The target is a SWIM-type domain-containing protein from Haloferax, possibly a single domain of it, and the binder is a helical minibinder of 64 residues. All structures and binding changes here are a computer model's predictions, not measurements.

Target sequence: MSAPQTTTVPETHMDLSARDAKALTEPMKVVECDPGVWNDSEIAVYSEDRRYIVSLPAGYCECEDAHYRNSKCKHQRRVEFALGLRDIPSWANPNAIDDQLLRRLEEREDDE

Starting binder, the first baseline: QSRFERILRRHRRVLRRAPSKREFHRGLDRVARREGPSREVDEALAVVLNLYLRNTLAAAARQQ

Computed backbone of the complex, before any changes:
């Protein structure tokens, strides 16, 4: 008899919202100091061959989700993770995390 | 079966069948194009992405 499967509640008791889950898993590249960005508080996020300008202090992103729903979109959340302002949940399998995010976080650790 | 259950099943199928991260995301894109935007699609995607984050495509991850 195999052990009962744990199918209900993970250690955190909370799934991530769709936007957070997308921010961890979707292919996106965060580029600080992008040549096409003139404001130092702004960061470029490249997703699906498009560039979105993000400003965390302003709560701003050029994407439709941010403007249409007045919400913190996946691009803003990706920037938070990439800059180390939010931690990736400890239960998340690194193999599911977008490679560009992991590489960036590894680069930040190496600079410490 | 309900509309949400059908949509969720389509998303779960992508997770079950994808051999790689690339194919997983391609599969999710195909479902999104087929179903169009809706609350049900957003909810199904959240379920599947959280399952992916907890379990990953371990069998397809293979050595690199």
């Amino acid at each position: 008899m195999s052990a009962p499967q744990t199918t209900t509640v993970p250690e955190t008791h909370m799934d991530l919202s769709a936007r957070d889950a997308k921010a961890l898993t979707e292919p996106m590249k965060v580029v600080e100091c992008d040549p096409g960005v003139w404001n130092d508080s702004e960061i470029a996020v490249y997703s699906e061959d498009r560039r979105y300008i993000v400003s965390l202090p302003a709560g701003y992103c050029e994407c439709e989700d941010a403007h249409y729903r007045n919400s913190k979109c996946k691009h803003q959340r990706r920037v938070e993770f990439a800059l180390g302002l939010r931690d990736i949940p400890s239960w998340a399998n690194p193999n599911a995390i977008d490679d560009q995010l992991l590489r960036r976080l590894e680069e930040r650790e190496d600079d410490e | 079966q309900s509309r949400f259950e059908r949509i969720l099943r389509r998303h779960r199928r992508v997770l079950r069948r994808a051999p790689s991260k690339r194919e997983f995301h391609r599969g999710l894109d195909r479902v999104a194009r087929r179903e169009g935007p809706s609350r049900e699609v957003d909810e199904a995607l959240a379920v599947v992405l959280n399952l992916y984050l907890r379990n990953t495509l371990a069998a397809a991850a293979r050595q690199q």

The site centers on the target's helical stretch from A18 to T25, with the loops on either side and a separate segment around W91 to A96. The binder meets it with its third helix and part of its second.

The first mutant, D42N with L53R, ranks far worse. Binder D42 only grazes target A18, but L53 lies against target A21, L24, T25 and W91. No reliable pose emerges, plausibly because arginine brings a charge into this largely nonpolar pocket.

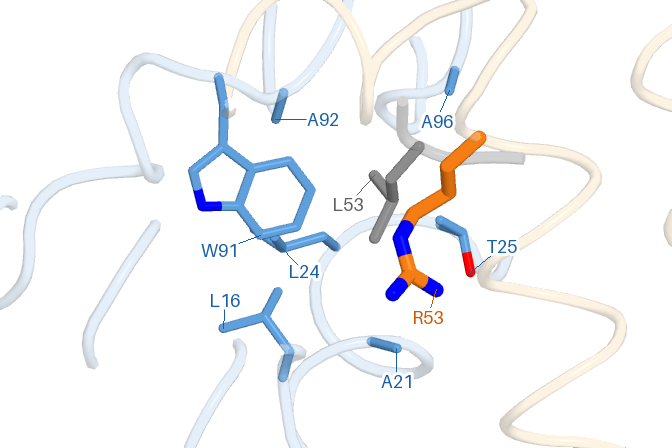
L53R overlaid on the earlier pose near target A21, L24, T25 and W91, with the old side chain gray, the new one orange and target residues blue. These views use one predicted model apiece and draw its polar contacts as dashes; the discussion ignores those that don't recur across predictions.

With L49M and L53A, predicted binding is much weaker. Binder L49 rests on target A21 and K22, next to the L53 pocket. The mutant cannot be placed with confidence; alanine probably leaves that pocket underfilled, though methionine may share the blame.

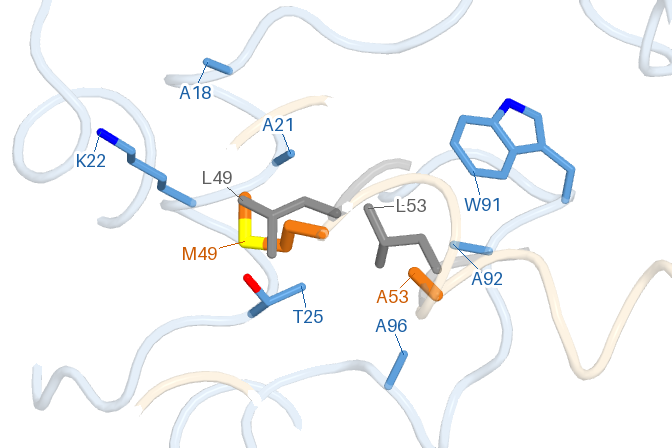
L53A and L49M overlaid on the earlier pose, with target A21, K22, T25 and W91.

Combining L45I, Y52H and L53E is computed to be strongly unfavorable. In the baseline, L45 touches target K22 and Y52 covers target T25 and A96. The new pose is uncertain, and burying a carboxylate at binder position 53 is one likely cost.

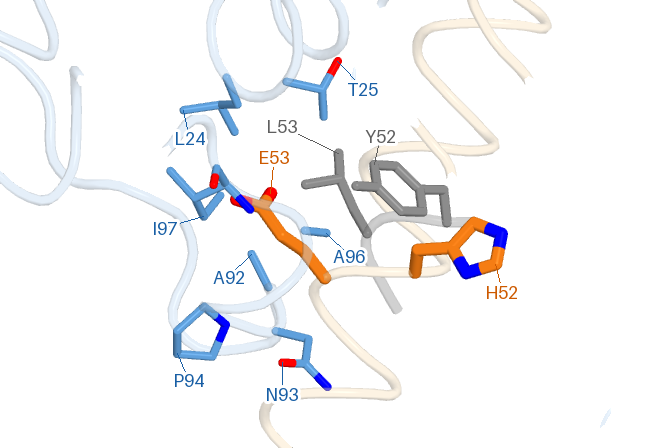
L53E and Y52H overlaid on the earlier pose, with target L24, T25 and A96.

The mutant carrying K21E and R54Y ranks worse. Binder K21 hydrogen-bonds to the backbone of target N95 and I97 and pairs with target D99, whereas glutamate only brushes N95. Tyrosine gives up arginine's bonds to target M14 and D15 and lies against H13 and W91. The pose also shifts, taking binder L45 and L49 off target K22.

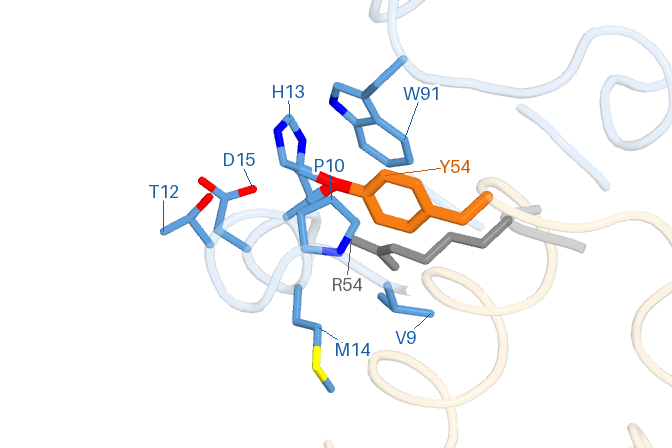
R54Y beside target H13, M14, D15 and W91.

Together, K21A, L51M and T56G are predicted to strengthen binding. Alanine abandons the lysine's interactions, methionine has no steady partner, and glycine retains little of threonine's packing around target N93 and N95. The contacts do not explain the gain, but they suggest the lysine's bonds are dispensable. All three replacements enter the baseline.

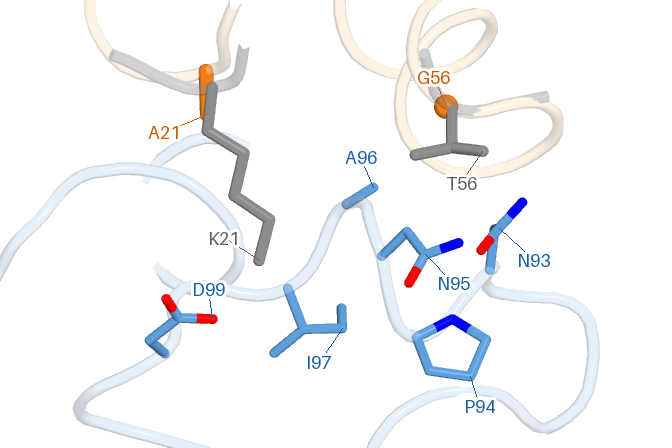
K21A and T56G near target N93, N95, I97 and D99.

L49R plus N50Q is predicted to weaken binding sharply, and leaves no dependable pose. Arginine would bring a positive charge near target K22. Glutamine may be too long to reproduce the hydrogen bond from binder N50 to the backbone of target L16.

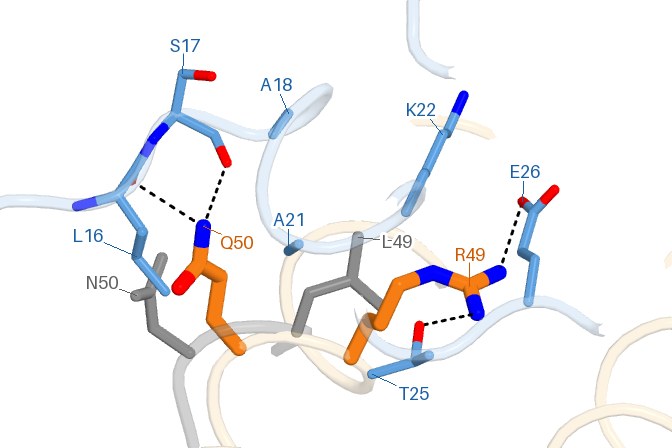
L49R and N50Q with target L16, A21 and K22.

Next come L49Q, R54Q and N55M, which rank far worse. The binder loses its nonpolar side chain over target A21 and its salt-bridge partner for target D15, while N55 has only marginal contact with target N93 to lose. Without a trustworthy pose, the causes cannot be separated.

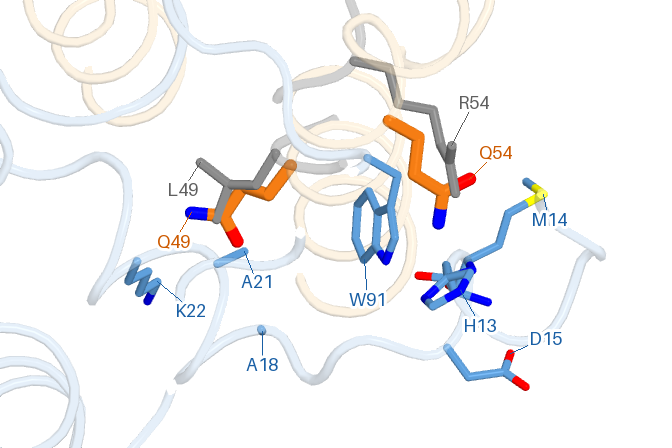
R54Q and L49Q near target D15, A21, K22 and W91.

For H25Q with L49E, predicted binding is much weaker. Glutamine still hydrogen-bonds to target T25 but lacks histidine's packing on T25 and E26. Glutamate keeps contact with target A21 and bonds to T25, yet leaves K22 and sits near the negative E26. Repulsion and lost packing probably outweigh the new bond.

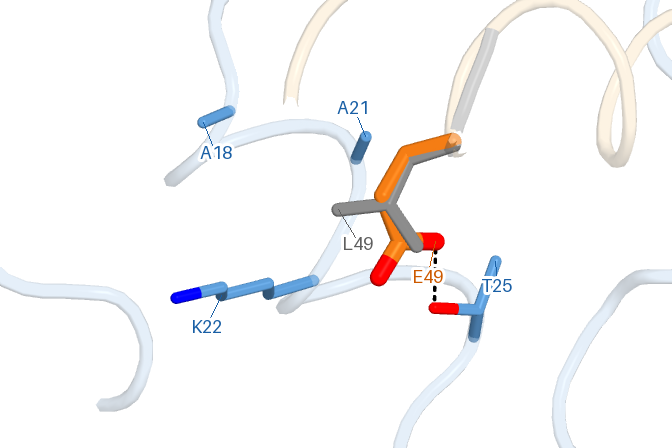
L49E with target A18, A21, K22 and T25.

D42E and Y52F leave predicted binding about the same. Glutamate, like aspartate, just skims target A18 and R69. Phenylalanine covers target T25 and A96 as tyrosine does, suggesting the hydroxyl contributes little. The baseline is unchanged.

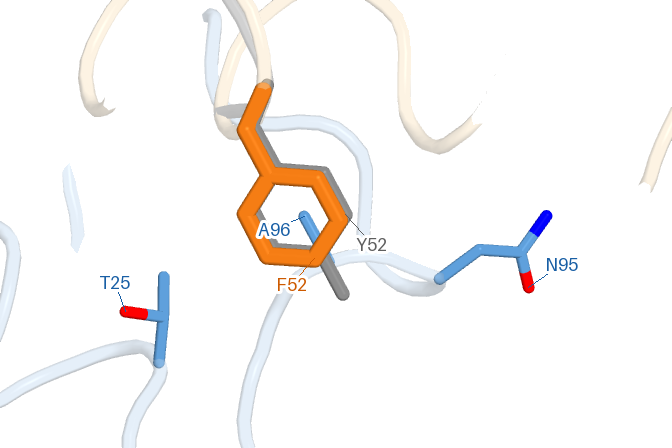
Y52F beside target T25, N95 and A96.

The pair H11V and R54F is computed to be favorable. Binder position 11 has no steady target contact before or after. Phenylalanine trades the salt bridge with target D15 for packing on H13 and M14 as well as W91, and binder N50 gains contact with target M14 and a bond to the D15 backbone. The ring seems to suit this patch, although neither replacement is tested alone, and tyrosine here, alongside K21E, ranks worse. This mutant becomes the baseline.

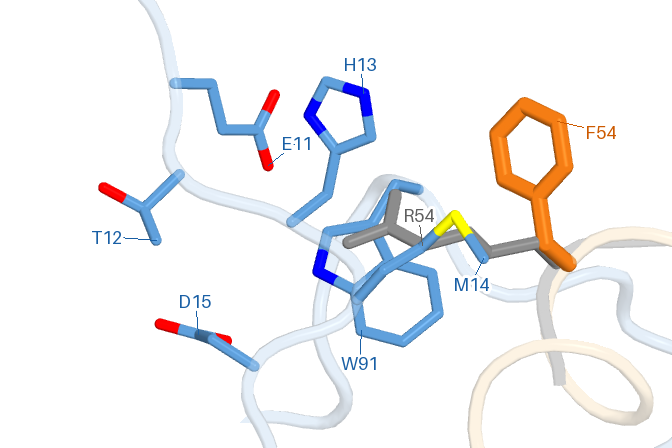
R54F with target H13, M14, D15 and W91.

D42K, L45F and A46G together rank far worse. In the current baseline D42 forms a salt bridge with target R69; lysine instead sits near the like-charged target R19. Phenylalanine finds no lasting partner, and glycine loses most of alanine's contact with target A18 and may also loosen the helix.

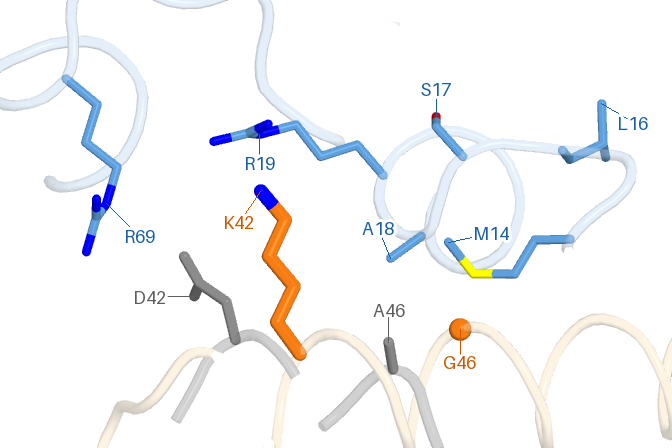
D42K and A46G near target A18, R19 and R69.

With A46I, L49E and L53V, predicted binding is far weaker. Isoleucine only grazes target L16 and A18, and glutamate keeps A21 but not A18 or K22. The shorter valine touches target L16, A21, W91 and A92 but misses L24 and T25. Binder H25 also loses its hold on T25.

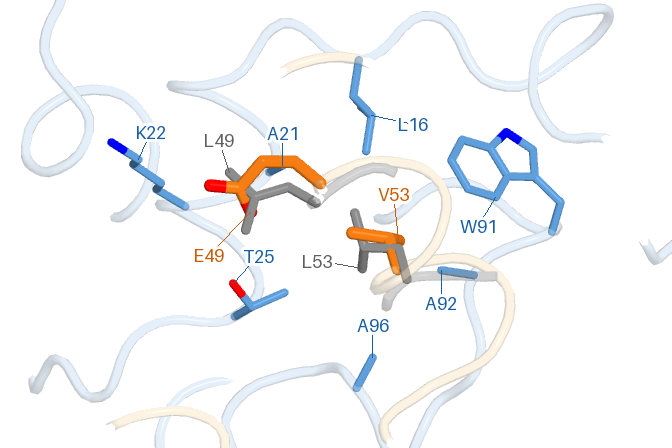
L53V and L49E with target L16, A21, T25 and W91.

The combination S38N, L45N and Y52E is computed to be highly unfavorable, and its pose is unresolved. Binder S38 and L45 have little or no target contact, so suspicion falls on exchanging the ring over target T25 and A96 for a charge.

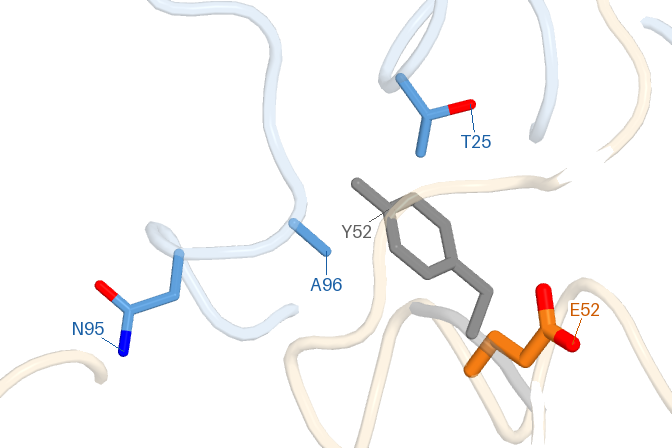
Y52E near target T25, N95 and A96.

H25Q with D42R ranks far worse, again without a credible pose. The histidine that packs on target T25 and E26 is gone, and arginine replaces the acidic partner of target R69. As with lysine, repulsion from nearby target arginines is plausible.

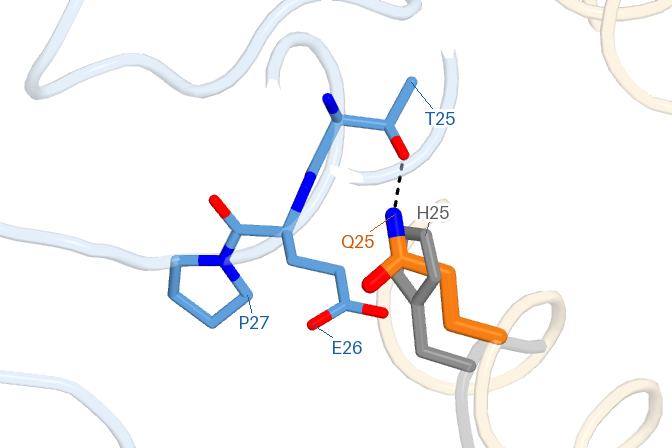
H25Q beside target T25, E26 and P27.

Y52R, L53M and F54L are predicted to weaken binding greatly. Arginine bonds to the backbone of target A96 but loses the ring's packing, and leucine no longer reaches target H13. Methionine keeps the pocket contacts and adds target L16 and A96, so the loss may lie mainly with the two missing rings.

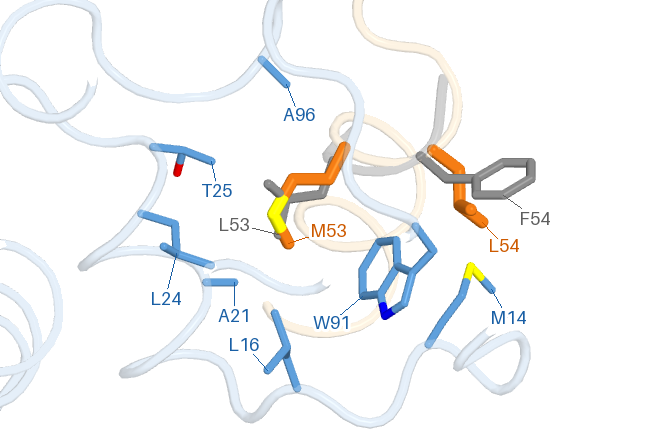
L53M and F54L among target M14, L16, A21, T25 and W91.

Predicted binding with L49G and N50L is much weaker. Glycine scarcely touches target A21, where leucine spans A18, A21 and K22. The new leucine at binder position 50 packs on target M14, L16 and W91, but its side chain cannot form asparagine's hydrogen bonds to the D15 and L16 backbone.

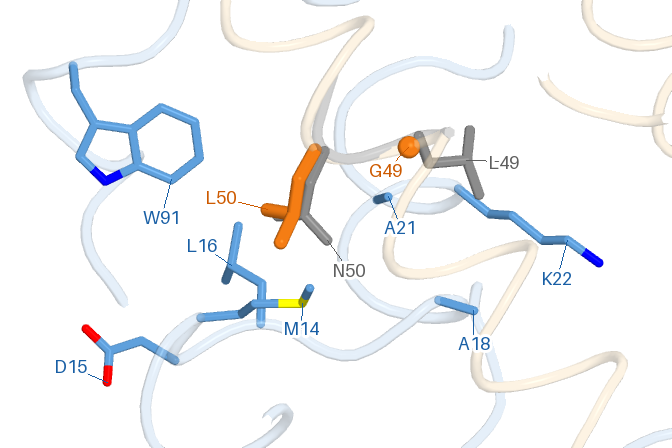
N50L and L49G with target D15, L16, A21 and K22.

The mutant with N50G and L53Y ranks far worse and has no convincing placement. Glycine removes the amide that bonds to the target backbone, and tyrosine may be too bulky for the pocket beside target W91.

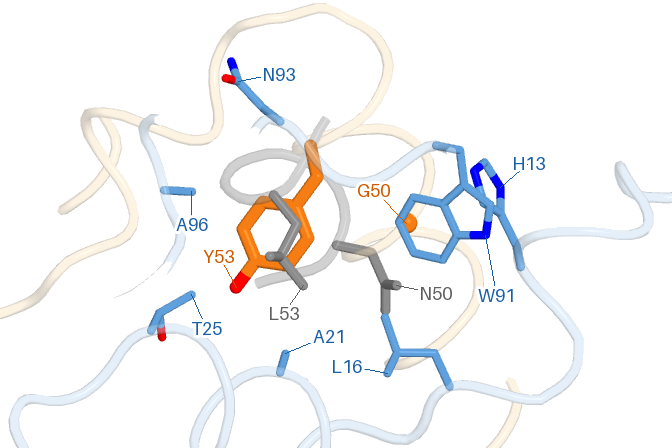
L53Y and N50G near target L16, A21, T25 and W91.

The best design overall is the last baseline, carrying H11V, K21A, L51M, R54F and T56G. It ranks better than the start and has a confidently modelled interface, in which binder M51 now rests on target M14.

Final binder: QSRFERILRRVRRVLRRAPSAREFHRGLDRVARREGPSREVDEALAVVLNMYLFNGLAAAARQQ

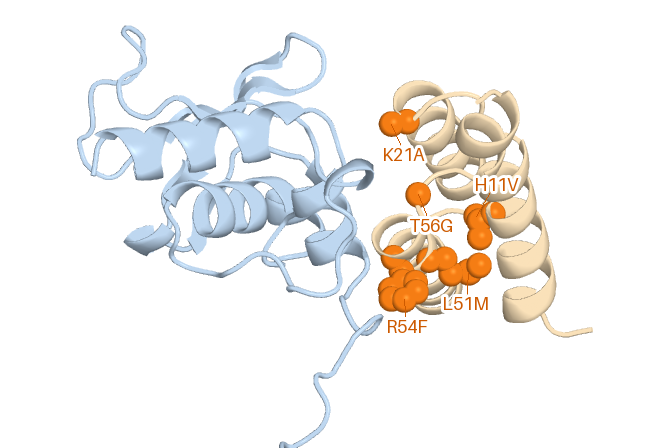
The final complex, with the target pale blue, the binder pale orange and side chains that differ from the start as orange spheres.

The predictions favor a mostly nonpolar face on the binder's third helix, although every mutant combines replacements, so individual preferences are inferred. Leucines at binder positions 49 and 53 cover target A18, A21 and K22 and fill the pocket bounded by L24, T25 and W91. Aromatic rings suit the flanks: tyrosine or phenylalanine at 52 over target T25 and A96, and phenylalanine at 54 against target H13, M14 and W91. Alanine at 46 fits against target A18.

The favored polar residues are binder N50 for the backbone of target D15 and L16, H25 for target T25, and an acid at 42 near target R69. The predictions argue against charges at binder positions 49, 52 and 53, a positive charge at 42, much smaller or bulkier residues at 53, and glycine at 46, 49 or 50.